Client: The target is a bacterial anti-sigma factor antagonist.

Target sequence: MFTKEMKDDVTIIKINQDRLDAVVAPDLKTELLLSVDNGVTNVLIDLSAVNYADSSGLGALLFGLRQLKNLGGQLKLLGANNRVMSLIKIARLEKHLPNFEEKETALKSFHADV

Starting minibinder: SVDDDFEIDFQEKLFDIDGAINQIGDLKPQLKDAINNGGASPSEIISIIIKIILLPIEIVILLIQIPLVIKKYKREKREEKLRNQ

Modelled complex:
Amino acid sequence: MFTKEMKDDVTIIKINQDRLDAVVAPDLKTELLLSVDNGVTNVLIDLSAVNYADSSGLGALLFGLRQLKNLGGQLKLLGANNRVMSLIKIARLEKHLPNFEEKETALKSFHADV
Amino acid sequence: SVDDDFEIDFQEKLFDIDGAINQIGDLKPQLKDAINNGGASPSEIISIIIKIILLPIEIVILLIQIPLVIKKYKREKREEKLRNQ
């Protein structure tokens, strides 16, 4: 369901599912909570395999964003398509969930704001 | 900012509520399929029953949390205002 790796002090969680929905959202919340409990503060969610997201999926992304912000950390998106970004824009959350097209650009962004 | 934190908190609750409502909407076709096909295992039926019980409870919990998020926002705005005096 998920692939995890760490690079440049960023934990990358790739969602290997076509849909970020109610089936995936509880498991994503669990994965994010476990990462936070292990001291992870910078998370990049790789959505490049995801073609569709719904309210439950967006709720899980916001859950992770809230958990990380509480610890002074950051959550960012990689490869979210126009469908997913349209939902984020309609909810006016674009500034809170920045989306990157390239992995290296996203990884560098975690250290540029310090 | 206090406003950004409220926006994230509030939208999280709204998305969770909408997601739970959508899951309830999916239970009717799941139950019909389990009944009409005649092959549903006891564990599949139990899973549907658990969702019928837990999803409304989740929605009630989320609805209670909205006033708490609003109270937190009002408190934090008040504290922000006092710091700026």

Consultant: All structures and outcomes here are computed predictions, untested by experiment.

Client: The first design makes D5P, I8A and K13N in the binder. D5 pairs with target K69, I8 touches target L65, R66, K69 and H96, and K13 sits near the like-charged R66.

Consultant: The combination is predicted to be very harmful, and the binder cannot be placed reliably. Alanine probably sacrifices packing, and proline may disturb the first helix.

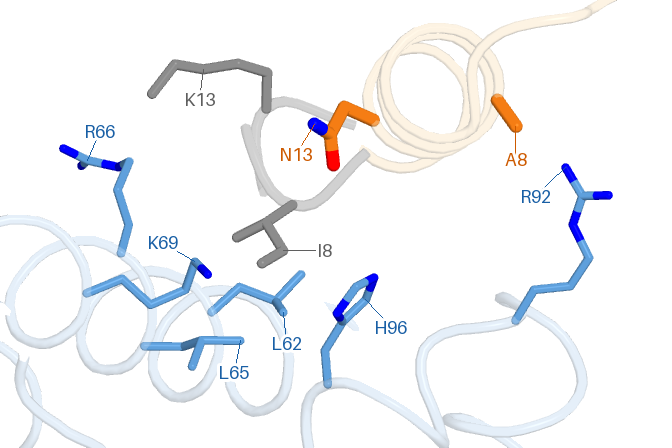
I8A and K13N overlaid on the parent's pose near target L65, R66, K69 and H96, with old side chains gray, new ones orange and target residues blue. Only one of the repeated predictions is pictured each time, with dashes for its possible hydrogen bonds; the discussion ignores those that don't recur across predictions.

Client: What about D5W and N22I? D5 has that salt bridge, while N22 grazes target S55.

Consultant: They are predicted to be harmful. Tryptophan finds no lasting partner and isoleucine still only grazes S55, so the lost charge pair is the likely cost.

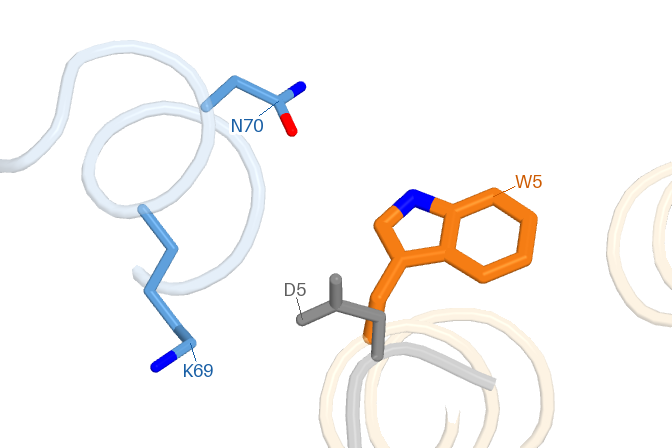
D5W beside target K69 and N70.

Client: Next are D4E, E12L and D18E. On the target, D4 contacts K95 and H96, E12 lies against L62 and F63 while pairing with R66, and D18 hydrogen-bonds to S55.

Consultant: This design is predicted to be very harmful, with no dependable binding arrangement. Leucine cannot pair with R66, which may matter, but its effect isn't isolated.

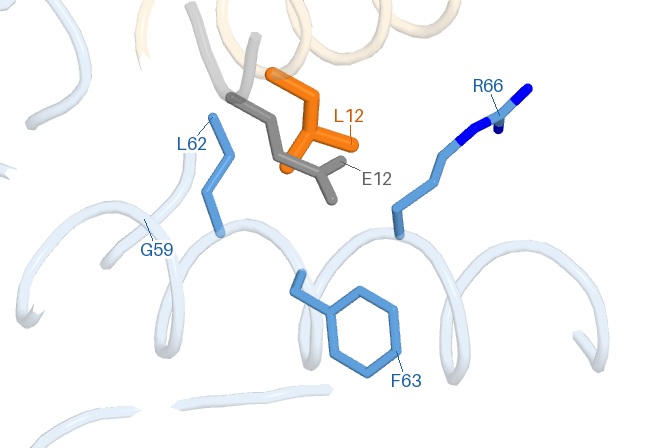
E12L among target L62, F63 and R66.

Client: And E12K with F15A? Binder F15 touches target S55, L58, L62, A91 and L93.

Consultant: Together they are predicted to be harmful. K12 still meets target L62 and F63 but loses the R66 bridge, A15 reaches only L58, and binder D16 loses its bridge to target K29. Charge reversal is a plausible cause.

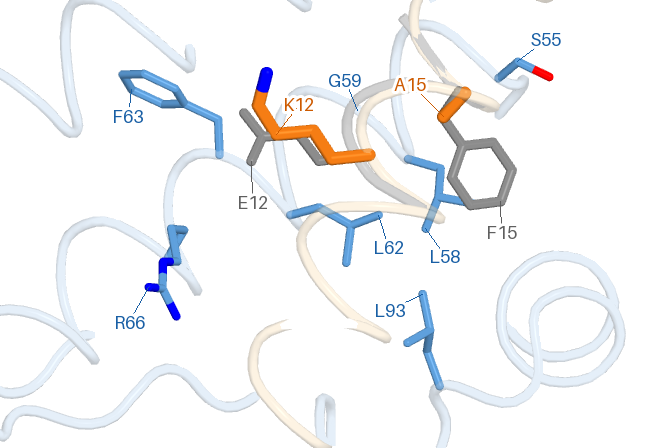
F15A and E12K near target L58, L62, F63 and R66.

Client: Suppose F15Y comes with E7K? E7 pairs with target K95 and hydrogen-bonds to H96.

Consultant: That is predicted to be harmful. K7 bonds to target R92's backbone but approaches its positive charge, and binder D4 also loses its K95 bridge. Y15 trades target A91 and L93 for G59. Lysine probably suits this basic patch poorly.

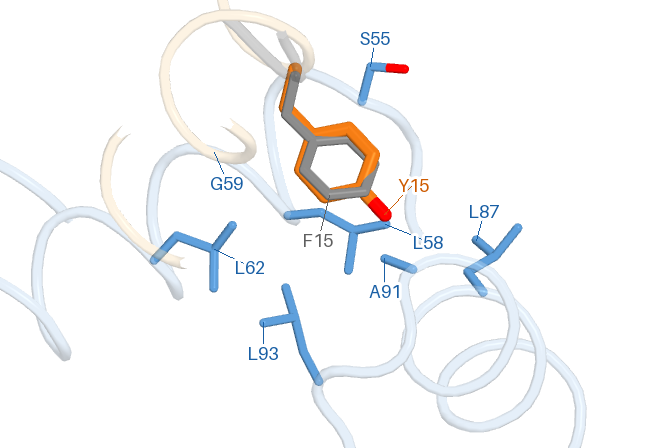
F15Y near target L58, G59, L62, A91 and L93.

Client: How about D9E, F15A and D18E? D9 forms a salt bridge with target R66, F15 covers the leucine-rich patch, and D18 bonds to target S55.

Consultant: This trio is predicted to be helpful and becomes the parent. E9 touches R66 without the bridge, A15 meets only target L58, E18 keeps the S55 bond, and binder E7 gains contact with target L93. The contacts don't readily explain the gain, but the phenyl ring appears dispensable.

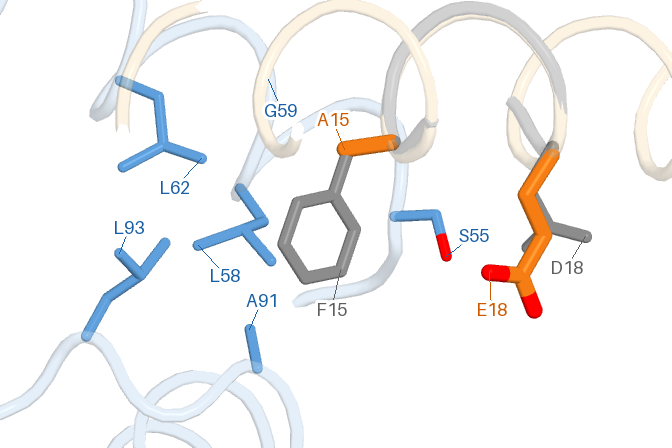
F15A and D18E near target S55, L58 and L93.

Client: Then A15L, D16Y and G19Y? On the target, A15 touches L58, D16 pairs with K29, and G19 skims S55 and S56.

Consultant: These are predicted to be very harmful, leaving the binder's placement uncertain. Three larger side chains may crowd the interface, and tyrosine cannot replace D16's charge.

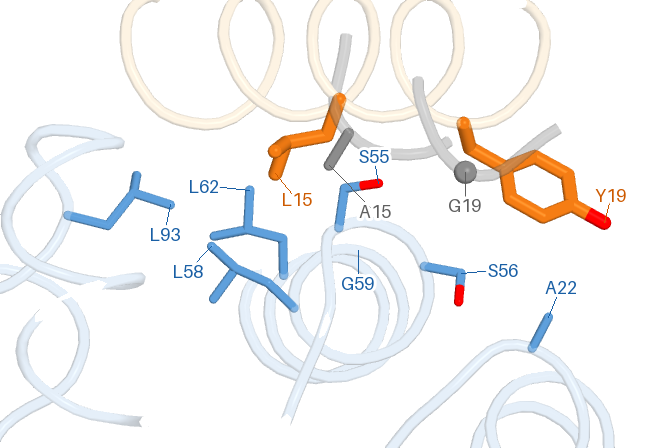
A15L and G19Y near target S55, S56 and L58.

Client: What of S1D, I8V and E18S? S1 brushes target K69, I8 spans target L65, R66, K69 and H96, and E18 rests against and bonds to target S55.

Consultant: The set is predicted to be very harmful. D1 has no stable partner, V8 retains only L65 and H96, and S18 keeps just the hydrogen bond. Shortening positions 8 and 18 likely loosens the fit.

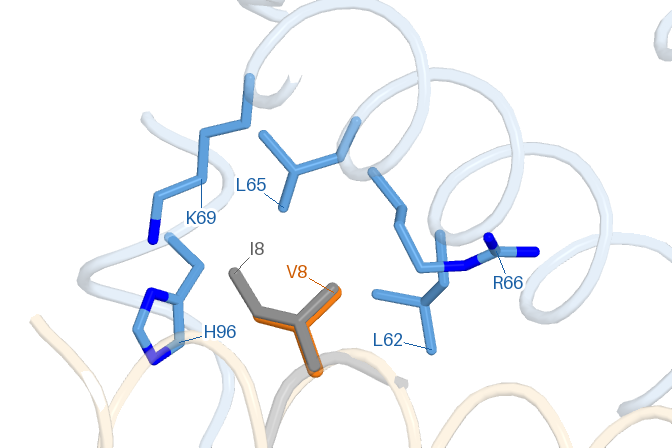
I8V among target L65, R66, K69 and H96.

Client: And D16S with N22L? D16 bridges to target K29, and N22 lightly meets target S55.

Consultant: This pair is predicted to be harmful. Serine hardly reaches K29 and leucine makes no lasting contact, suggesting the salt bridge is useful.

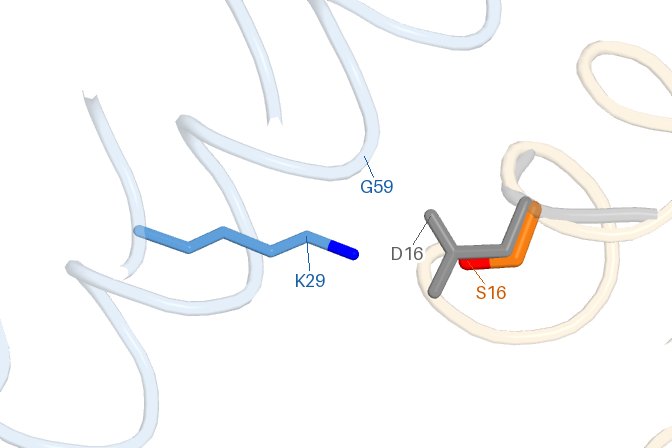
D16S beside target K29 and G59.

Client: What do Q11M and P29A do? Q11 lies against target L93, while binder P29 has no regular target contact.

Consultant: They are predicted to be helpful, and both carry forward. M11 keeps the L93 contact, A29 stays uninvolved, and binder E7 forms a bridge to target K95. Methionine plausibly suits leucine better than a polar amide does, though removing proline could help the fold.

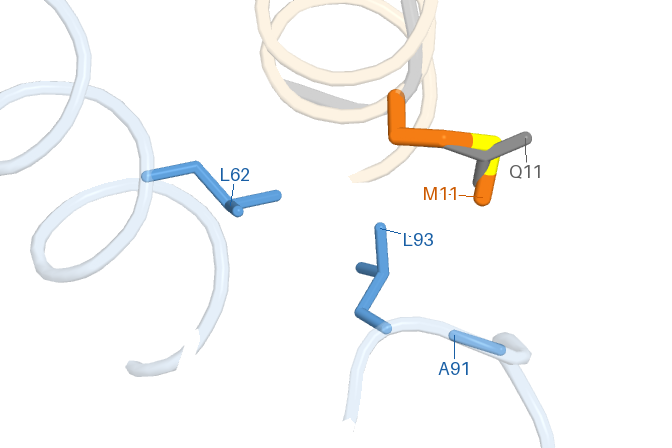
Q11M near target L62, A91 and L93.

Client: Now Q23Y and P56H. Q23 touches target A22, and P56, in the binder's second helix, has no consistent target partner.

Consultant: These substitutions are predicted to be helpful and join the parent. Y23 covers both target A22 and V23, while H56 adds no contact. Broader hydrophobic packing by the ring is the likelier reason, though the two aren't separated.

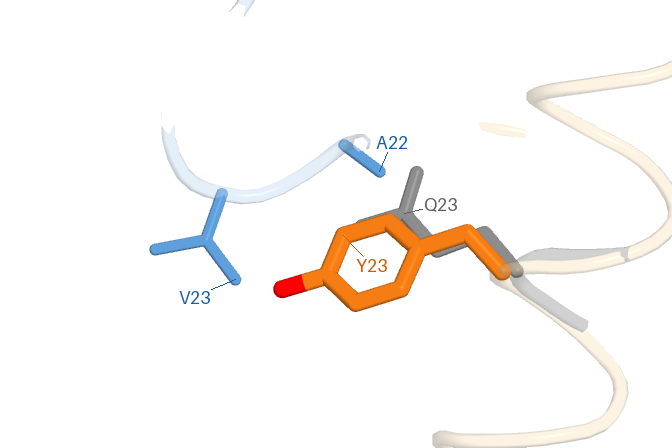
Q23Y beside target A22 and V23.

Client: What about D4Y and D16T? D4 pairs with target K95 and touches H96, and D16 pairs with target K29.

Consultant: The design is predicted to be very harmful. Y4 lies against target K69 and H96, T16 makes only glancing contacts, and binder I8 loses K69. Giving up two salt bridges probably outweighs the new packing.

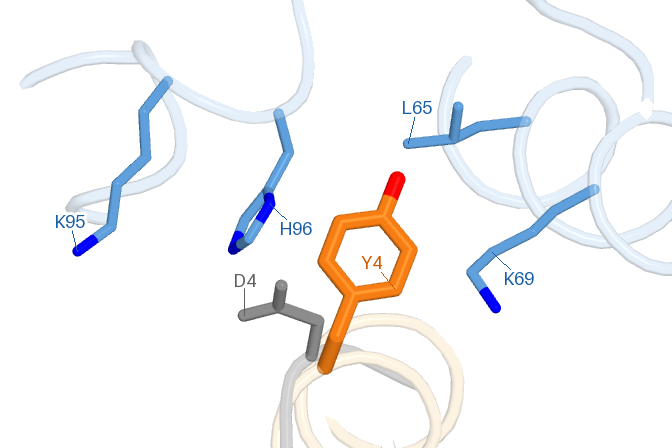
D4Y near target K69, K95 and H96.

Client: And I8S with A15M? I8 sits among target L65, R66, K69 and H96, and A15 meets target L58.

Consultant: Those are predicted to be very harmful. S8 scarcely reaches the target, and although M15 adds target S55, binder E7 and Y23 each lose a packing contact. Losing isoleucine's hydrophobic bulk seems the main problem, but methionine may contribute.

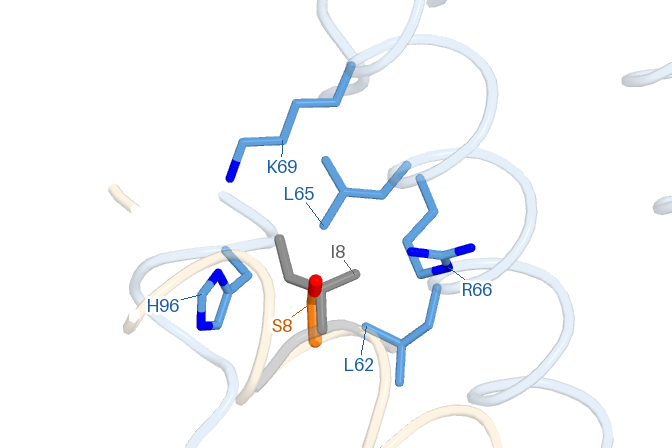
I8S near target L62, L65, R66, K69 and H96.

Client: Consider D4Y, M11Y and Y23L. On the target, D4 contacts K95 and H96, M11 contacts L93, and Y23 contacts A22 and V23.

Consultant: Combined, they are predicted to be very harmful. No trustworthy complex emerges, so the cause is unclear, although D4Y again removes an acid beside K95.

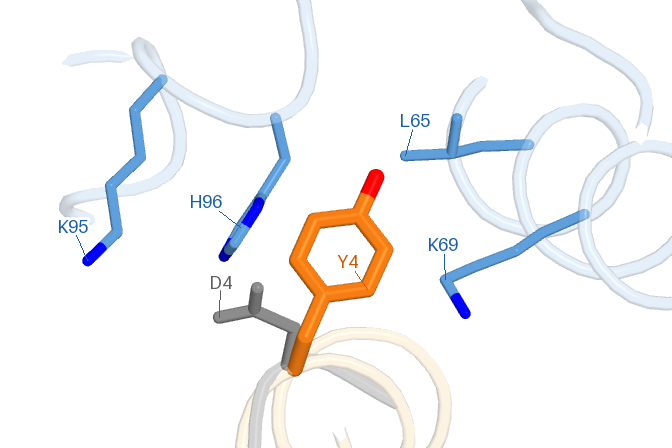
D4Y with target L65, K69, K95 and H96.

Client: How do E18P and Y23W fare? E18 bonds to target S55, and Y23 covers target A22 and V23.

Consultant: They are predicted to be very harmful. P18 loses the hydrogen bond, W23 keeps only A22, and binder A15 shifts from target L58 to S55. Proline probably distorts the helix.

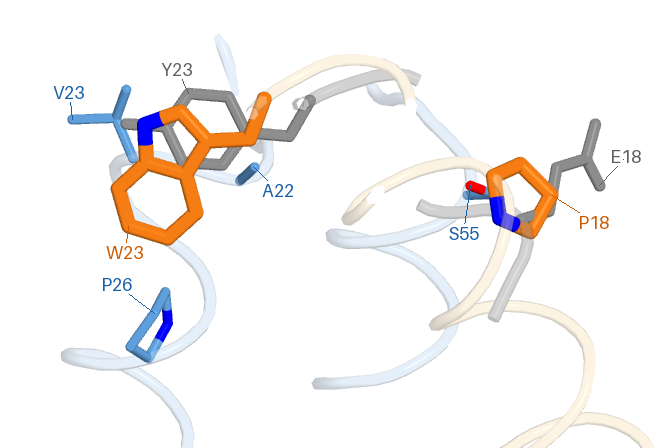
Y23W and E18P near target A22, V23 and S55.

Client: And M11V with E12D? M11 touches target L93, and E12 reaches target L62, F63 and R66.

Consultant: This change is predicted to be very harmful, and the binder's position becomes unresolved. Hydrophobicity and charge are preserved, so shorter reach or weaker helix preference may be responsible.

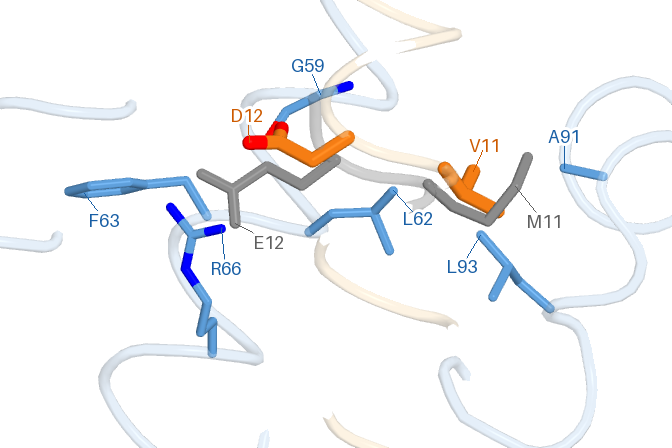
E12D and M11V near target L62, F63, R66 and L93.

Client: What about E7R and E12Q? E7 touches target L93 and bonds to H96, while E12 pairs with target R66.

Consultant: The pair is predicted to be harmful. R7 bonds to target R92's backbone, close to its like charge. Q12 keeps its packing but only hydrogen-bonds to R66. Binder E9 gains a bridge to R66, while binder D4 loses its bridge to target K95. Poorer charge matching is the likely explanation.

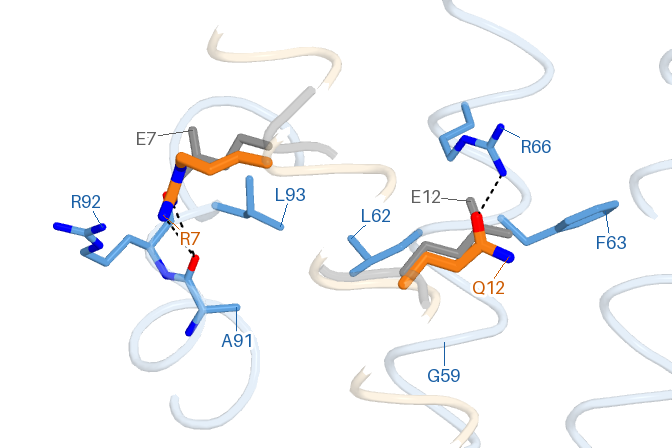
E12Q and E7R near target F63, R66, R92 and L93.

Client: Which design comes out best?

Consultant: The one carrying D9E, Q11M, F15A, D18E, Q23Y, P29A and P56H. Its interface is confidently modelled and predicted to be far better than the starting one.

Final sequence: SVDDDFEIEFMEKLADIEGAINYIGDLKAQLKDAINNGGASPSEIISIIIKIILLHIEIVILLIQIPLVIKKYKREKREEKLRNQ

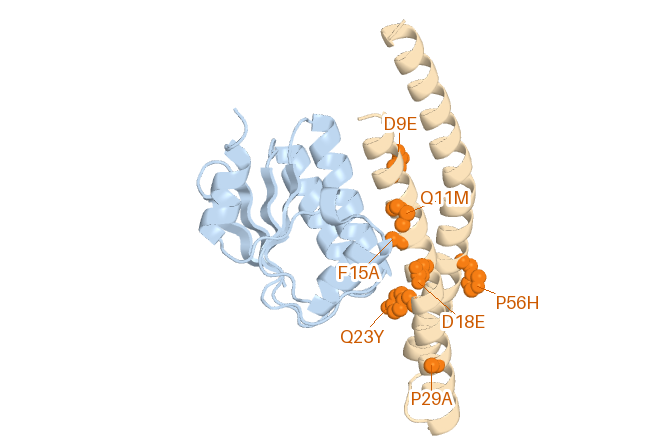
The final complex, with the target pale blue, the binder pale orange and side chains that differ from the start as orange spheres.

Client: So what does this target want from a binder?

Consultant: The predictions favor one helix combining hydrophobic packing with acids that face the target's basic residues. Binder D4, D5, E12 and D16 pair with target K95, K69, R66 and K29 respectively, while binder E7 and E18 hydrogen-bond to target H96 and S55.

For packing, they favor isoleucine at binder position 8 against target L65, methionine at 11 against target L93, and tyrosine at 23 over target A22 and V23. A small alanine suffices at 15.

They disfavor positive charge at 7 or 12, removing the paired acids, shrinking 8 or 12, adding bulk across 15, 16 and 19, and proline within the contacting stretch of helix. Because every design changes several residues, each single-position preference remains an inference.